Side-chain replacements in a minibinder for a Pseudomonas DotU protein

The target is a DotU family type IV/VI secretion system protein from Pseudomonas aeruginosa.

Target sequence: HPWHILGVAVERALELSTRITRRLWRSAFASVGDAAGVQVKAMVYAFVALVDETLVFSAWPGQGAWQEKPLESHLYGSRQAGEYLPLAIKRLLDERAPASRDLANVYLQCLILGFRGRLRGPRGEALHEKWRQALFAFAWQREADAADLGRRLE

Starting binder sequence: MTEEEARRFREALARLVSPEITGDSPATRRIKRPFFRAYVAILRLIGADEQARDFEEAADALD

Predicted starting complex, target first:
């Protein structure tokens, strides 16, 4: 029965993505404690946004169902990552607080792995590239070895 | 995603997670490793096996 096969694929994807997101949260929170909890929250949200981008825009049996109710909706009750994550990236780059360099690294990796959200489209691609370059420069300037790492990554 | 863009993603990712990268804080390293392993599972879920293998190798480099 077609609906049964589709339902199993979506159910497995939801179970897997929920389990790995919760494991990620527990692992990170246990290691950094309350003082870094806001940053851990932002990093996990960025992961959820990347997962949803991947599952909404890749060909697989549950693509349509996932677009209708993404992981963000299940875990956070919202559907705003496509606008919120780009806004968060812009705010981070405007402030460039040294404590945000680890979060900037996570955001950079999300962009490298294909997150676009509202940046999808021709004009957004130019901004996406500009933000990847800015995030890279900011994230890797935190220690004496950052310039050396930058050369290895370039 | 273009072929060159996909290649650049693989190369950048491999460099960022390689044992030669030492700039991350302990907290970031604790997040990176499970983040990458979790994403490998998502890639395999959608049938992107070649990308998943490349990404898994990059994630293993964090160990």
């Amino acid at each position: 029965h077609p609906w049964h096969i589709l339902g199993v694929a979506v159910e497995r994807a939801l179970e897997l993505s929920t389990r790995i997101t919760r494991r990620l949260w527990r692992s990170a929170f246990a290691s950094v404690g309350d003082a870094a909890g806001v940053q851990v929250k932002a990093m996990v949200y960025a992961f959820v946004a990347l997962v949803d981008e991947t599952l909404v825009f890749s060909a697989w049996p549950g693509q349509g169902a996932w677009q209708e109710k993404p992981l963000e909706s299940h875990l956070y009750g919202s559907r705003q990552a496509g606008e919120y994550l780009p806004l968060a990236i812009k705010r981070l780059l405007d402030e460039r607080a040294p404590a945000s360099r680890d979060l900037a690294n996570v955001y950079l990796q999300c962009l490298i792995l294909g997150f676009r959200g509202r940046l999808r489209g021709p004009r957004g691609e130019a901004l996406h590239e500009k933000w990847r370059q800015a995030l890279f420069a900011f994230a890797w300037q935190r220690e004496a070895d950052a310039a050396d790492l930058g050369r290895r990554l370039e | 995603m273009t072929e060159e863009e996909a290649r650049r993603f693989r190369e950048a990712l491999a460099r960022l997670v390689s044992p030669e990268i030492t700039g991350d804080s302990p907290a970031t390293r604790r997040i990176k490793r499970p983040f990458f392993r979790a994403y490998v599972a998502i890639l395999r879920l959608i049938g992107a096996d070649e990308q998943a293998r490349d990404f898994e190798e990059a994630a293993d480099a964090l160990d």

All structures and binding changes described here are computed predictions, not experimental observations.

1. The binder's Ile31 rests against target Ala28 and Met43. Could Ile31→Val weaken the interaction? Unlikely; predicted binding stays similar. Valine, one carbon smaller, keeps Met43 and gives up Ala28, apparently at little cost. The starting design remains the incumbent.

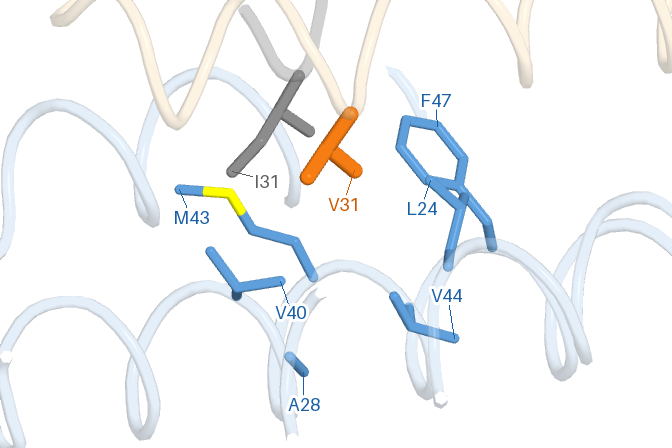
Ile31→Val near target Ala28 and Met43, with the old side chain gray, the new one orange and target residues blue. Dashes in these pictures mark polar contacts in a single prediction; the text goes by what most predictions agree on, which may be fewer bonds.

2. Binder Lys32 lies against target Gln109, while Tyr39 touches target Leu50, Thr54 and Leu113 and hydrogen-bonds to Thr54. Would the binder bind better or worse after Lys32→Gln + Tyr39→Leu? Far worse, the model predicts, so the pair is dropped. No reliable bound arrangement emerges. Leucine may be too short to fill the tyrosine's space, but losing the lysine could also matter.

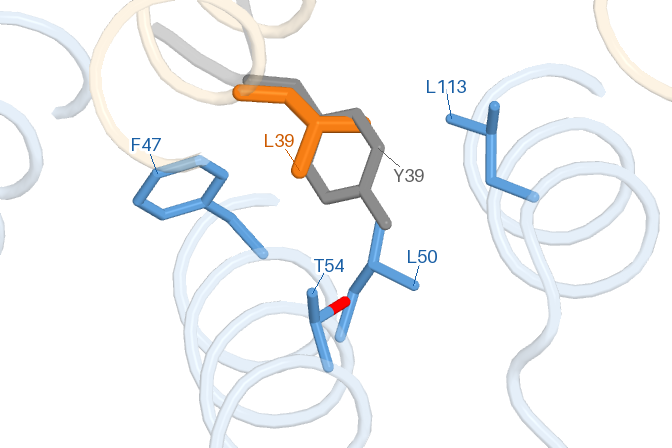
Tyr39→Leu beside target Phe47, Leu50, Thr54 and Leu113.

3. Binder Leu13 has no lasting target contact, and Phe55 leans on target Leu113. Is binding worse or better with Leu13→Gln + Phe55→Tyr? Neither; it is predicted to be about the same, and the incumbent stays. The binder shifts, with Gln13 meeting target Ile112 and Tyr55 keeping Leu113. Both positions seem to tolerate a polar group.

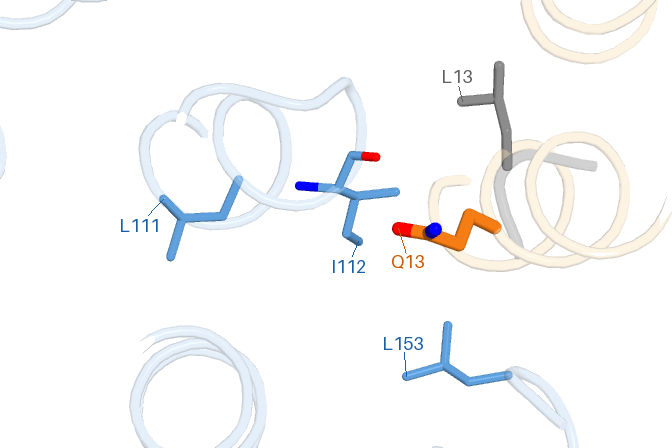
Leu13→Gln near target Leu111 and Ile112, with the old binder overlaid on the new pose.

4. Phe36, in the binder's second helix, sits against target Gln109. Could Phe36→Leu weaken the interaction? Unlikely; it is predicted to strengthen it, and this variant becomes the incumbent. Leu36 contacts target Leu113 instead, a natural hydrophobic partner. Binder Lys32 gains a backbone hydrogen bond to Gln109, and binder Phe35 trades target Cys110 for Ala46 and Val106. The smaller side chain probably lets the helix seat more comfortably.

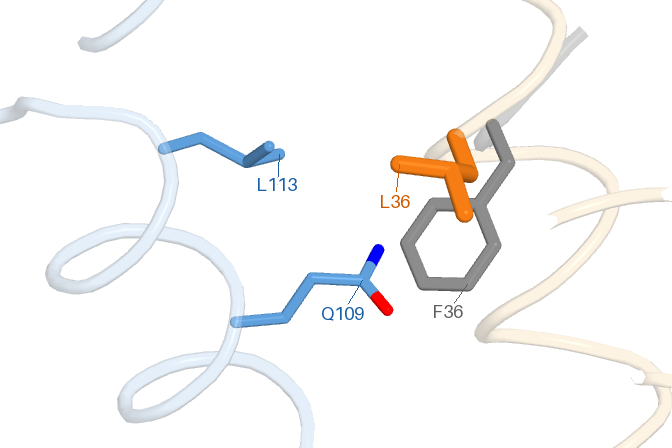
Phe36→Leu beside target Gln109 and Leu113.

5. In this incumbent, binder Phe9 makes no consistent target contact. Would the binder bind better or worse after Phe9→Leu? Neither; modelled binding is similar, and Phe9 is retained. Leucine only grazes target Ile112, and the contacts gained elsewhere bring no clear benefit.

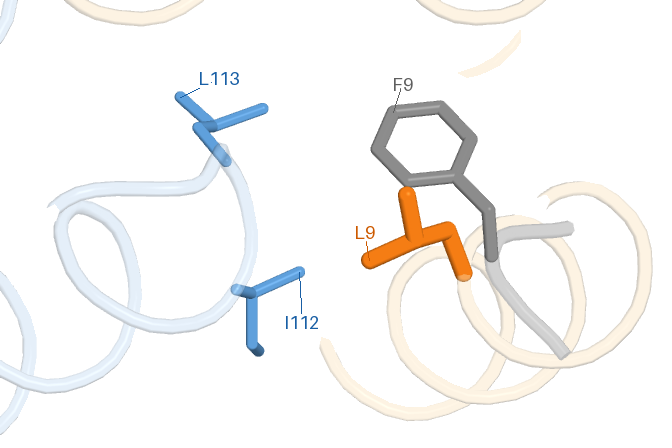
Phe9→Leu near target Ile112 and Leu113.

6. Binder loop residue Ile21 touches target Phe136, and Tyr39 still hydrogen-bonds to target Thr54 between Leu50 and Leu113. Is binding worse or better with Ile21→Met + Tyr39→Met? Neither; the prediction hardly moves, and the incumbent holds. Met21 reaches target Phe136 and Trp140, while Met39 lies against target Phe47, Leu50 and Thr54. The hydrogen bond appears dispensable here, perhaps because a long, flexible hydrophobic chain fills the space.

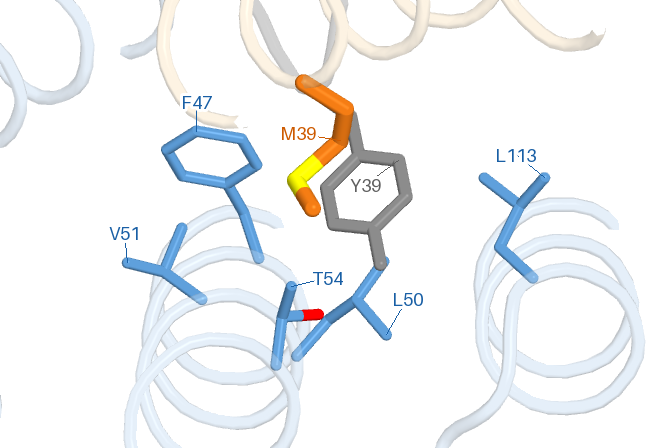
Tyr39→Met among target Phe47, Leu50, Thr54 and Leu113.

7. With Leu36 in place, binder Ile31 touches target Ser31 and Met43. Could Ile31→Val weaken the interaction in this setting? Unlikely; it is again expected to stay similar, and valine is not kept. Val31 contacts target Ala28 and Met43, so either branched side chain seems adequate.

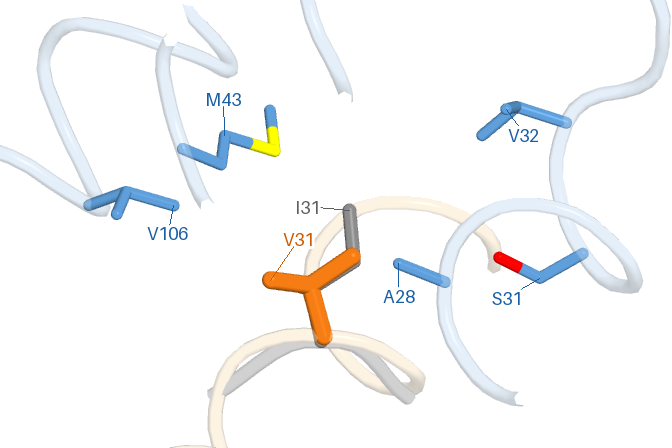
Ile31→Val near target Ala28, Ser31 and Met43.

8. Binder Ile21 still rests on target Phe136. Would the binder bind better or worse after Ile21→Trp? Neither, by the model's estimate, so isoleucine stays. Tryptophan leaves Phe136 and merely brushes target Trp140. A large ring probably adds little unless it has a surface to settle on.

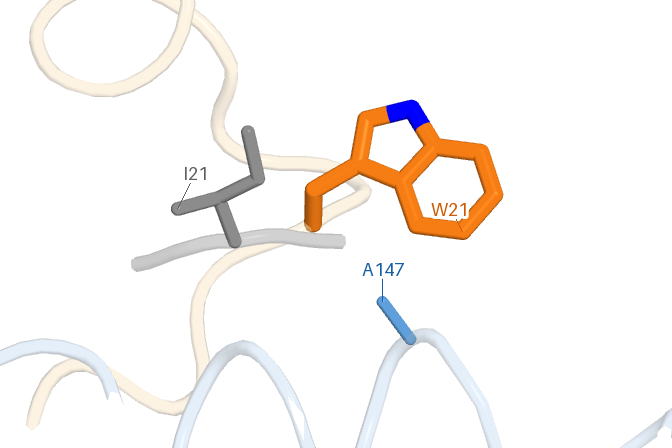
Ile21→Trp near target Ala147, with the old binder overlaid on the new pose.

9. Binder Phe35 is surrounded by target Leu24, Ala46, Phe47, Leu50, Val106, Gln109 and Leu113. Is binding worse or better with Phe35→Val? Much worse in the prediction, and the replacement is discarded. Valine reaches only Leu24 and Gln109, and binder Asp24 loses its hydrogen bond to target Asn105. So short a side chain likely leaves this mostly hydrophobic pocket underfilled.

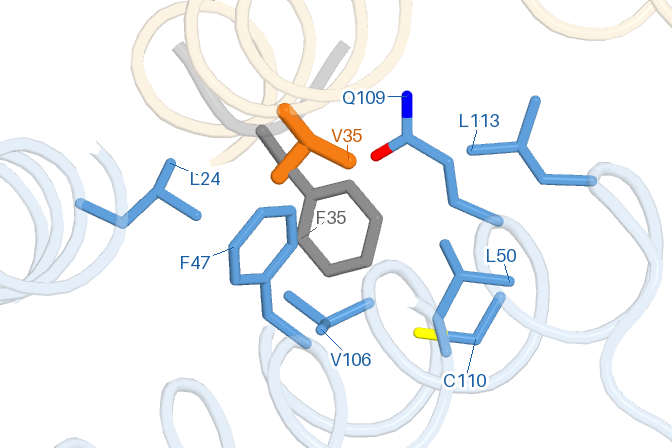
Phe35→Val among target Leu24, Phe47, Leu50, Val106 and Gln109.

10. Binder Ile21 and Ile46 lie against target Phe136 and Trp60, respectively. Could Ile21→Asp + Ile46→Glu weaken the interaction? Yes, it is predicted to weaken it greatly, and both isoleucines stay. The model cannot place this binder with confidence. Carboxylates are costly to pull out of water and probably suit these aromatic partners poorly, though neither replacement can be blamed alone.

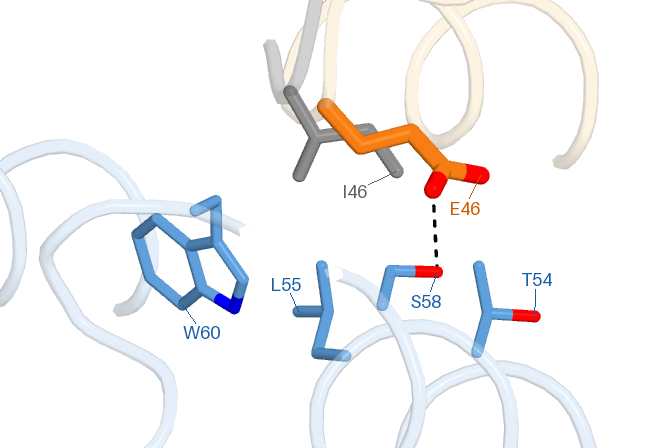
Ile46→Glu near target Leu55, Ser58 and Trp60.

11. Binder Ile31 contacts target Ser31 and Met43, and Pro34 contacts target Ser27. Would the binder bind better or worse after Ile31→Tyr + Pro34→Ala? Better, the model suggests, and both replacements join the incumbent. Tyr31 spreads across target Leu24, Ser27, Ala28, Met43 and Val106 and hydrogen-bonds to the Met43 backbone, while Ala34 makes only faint contact. The ring may help, as may removing a proline from a helix; this variant cannot separate the two.

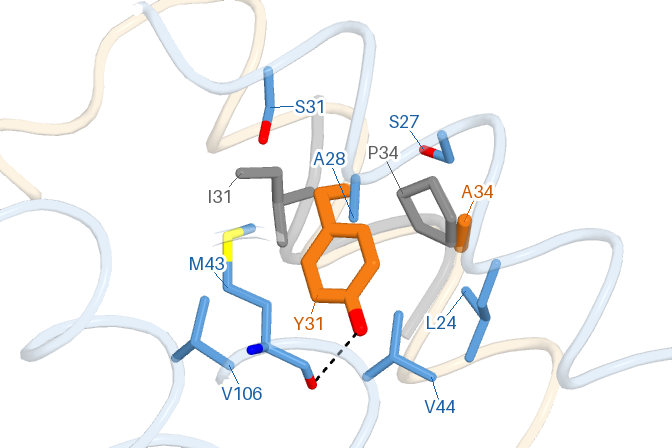
Ile31→Tyr + Pro34→Ala beside target Leu24, Ser27, Ala28 and Met43.

12. Binder Tyr31 now holds that broad patch around target Met43. Is binding worse or better with Tyr31→Ile? Neither; computed binding is roughly unchanged, and tyrosine stays. Isoleucine touches target Ala28, Ser31 and Met43, and binder Arg30 gains a hydrogen bond to Ser31. Since Ala34 remains, the earlier gain may owe more to replacing proline than to adding tyrosine.

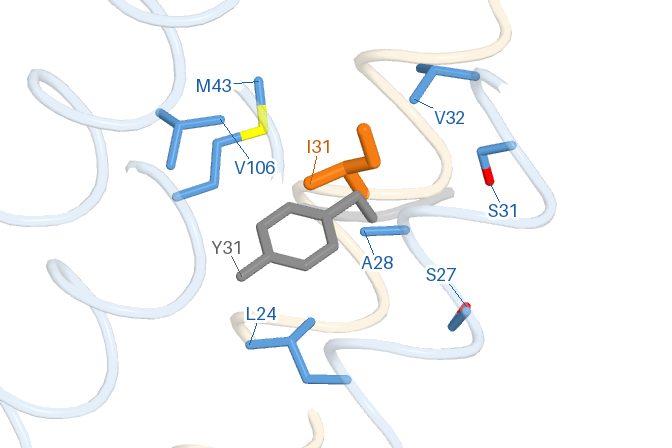
Tyr31→Ile near target Ala28, Ser31 and Met43.

13. Two helical turns beyond Tyr31 and its patch, binder Ala38 faces target Ile20, Leu24 and Phe47. Could Tyr31→Met + Ala38→Ile weaken the interaction? Yes, the predicted loss is large, and the pair is set aside. Met31 keeps only target Leu24 and Met43. Ile38 retains alanine's partners, but binder Phe35 loses target Ala46, Val106 and Leu113. Extra bulk at 38 may prop the helix away from the pocket, although methionine could share the blame.

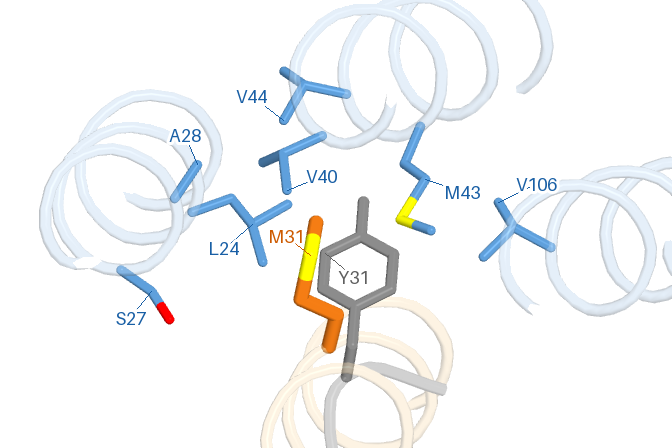
Tyr31→Met near target Leu24, Met43 and Val106.

14. Binder Leu13 skims target Ile112, while Phe35 fills the pocket around target Phe47 and Leu50. Would the binder bind better or worse after Leu13→Ile + Phe35→Met? Neither; it is expected to be similar, and the incumbent stands. Ile13 has no stable contact, and Met35 touches target Leu24, Phe47 and Cys110. Methionine seems long enough to occupy the pocket where valine falls short.

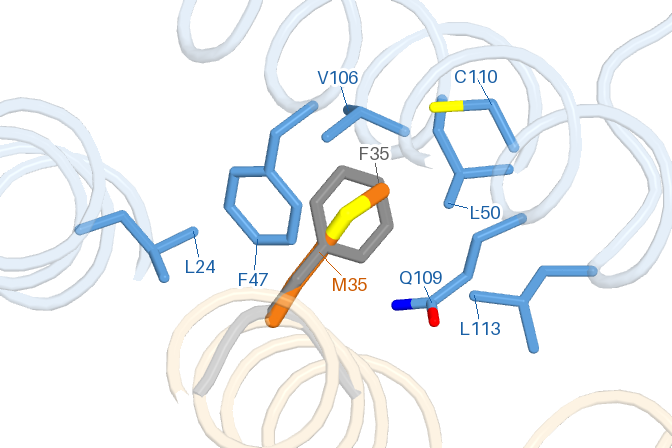
Phe35→Met among target Leu24, Phe47, Leu50 and Cys110.

15. Phe55, in the binder's third helix, touches target Leu113. Is binding worse or better with Phe55→Val? Far better, as modelled, and this variant becomes the incumbent. Val55 keeps Leu113, while binder Phe9, Phe35 and Ala41 gain contacts with target Leu113, Leu24 and Ile20, respectively. Hydrogen bonds to target Asn105 and Met43 disappear. Removing the ring may let the helices settle closer, but the contacts alone do not explain so large a gain.

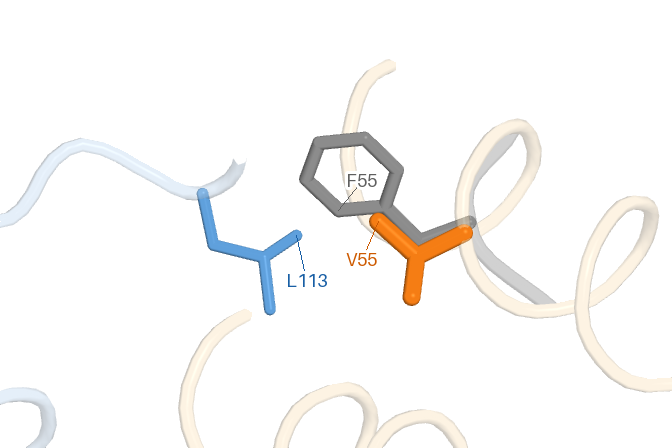
Phe55→Val beside target Leu113.

16. Binder loop residue Gly23 has no persistent target contact. Could Gly23→Ile weaken the interaction? Unlikely; predicted binding stays similar, and glycine is kept. Isoleucine only just reaches target Trp140, probably burying too little surface to matter.

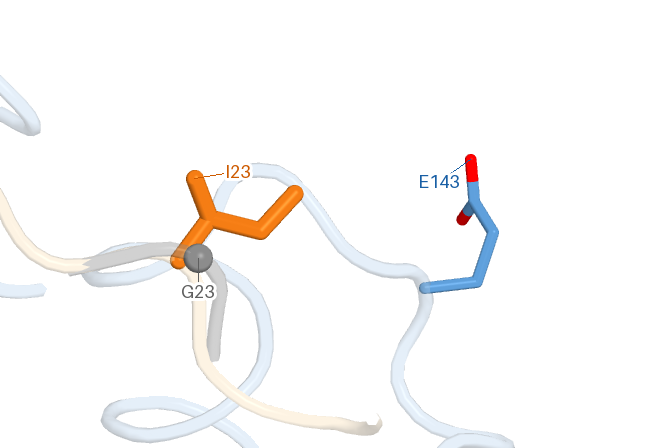
Gly23→Ile near target Glu143.

The best design overall is variant 15, carrying Ile31→Tyr + Pro34→Ala + Phe36→Leu + Phe55→Val. Its predicted binding is far better than the starting design's, and its interface is modelled with confidence.

Final binder sequence: MTEEEARRFREALARLVSPEITGDSPATRRYKRAFLRAYVAILRLIGADEQARDVEEAADALD

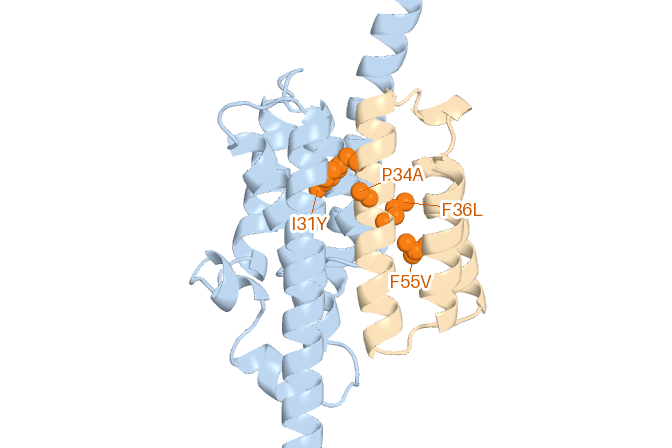
The final complex, with the target pale blue, the binder pale orange and side chains that differ from the start as orange spheres.

The predictions favor a binder that lays a largely hydrophobic helix along this target's helices. Binder position 35 needs a long nonpolar side chain, phenylalanine or methionine, beside target Phe47. Position 39 takes tyrosine or methionine against target Leu50 and Thr54, and position 31 accepts tyrosine, isoleucine or valine against target Met43. Binder Ile42, Leu45 and Ile46 extend the interface toward target Leu55 and Trp60, though none is varied alone.

Around that core, the model prefers leucine at 36 and valine at 55 to phenylalanine beside target Leu113, and probably alanine to proline at 34. Larger hydrophobic residues in the binder's loop bring no clear gain. The clearest thing to avoid is valine at 35. Three pairs are also strongly disfavored, with the blame unresolved in each: Gln32 with Leu39, Met31 with Ile38, and acidic residues at 21 and 46.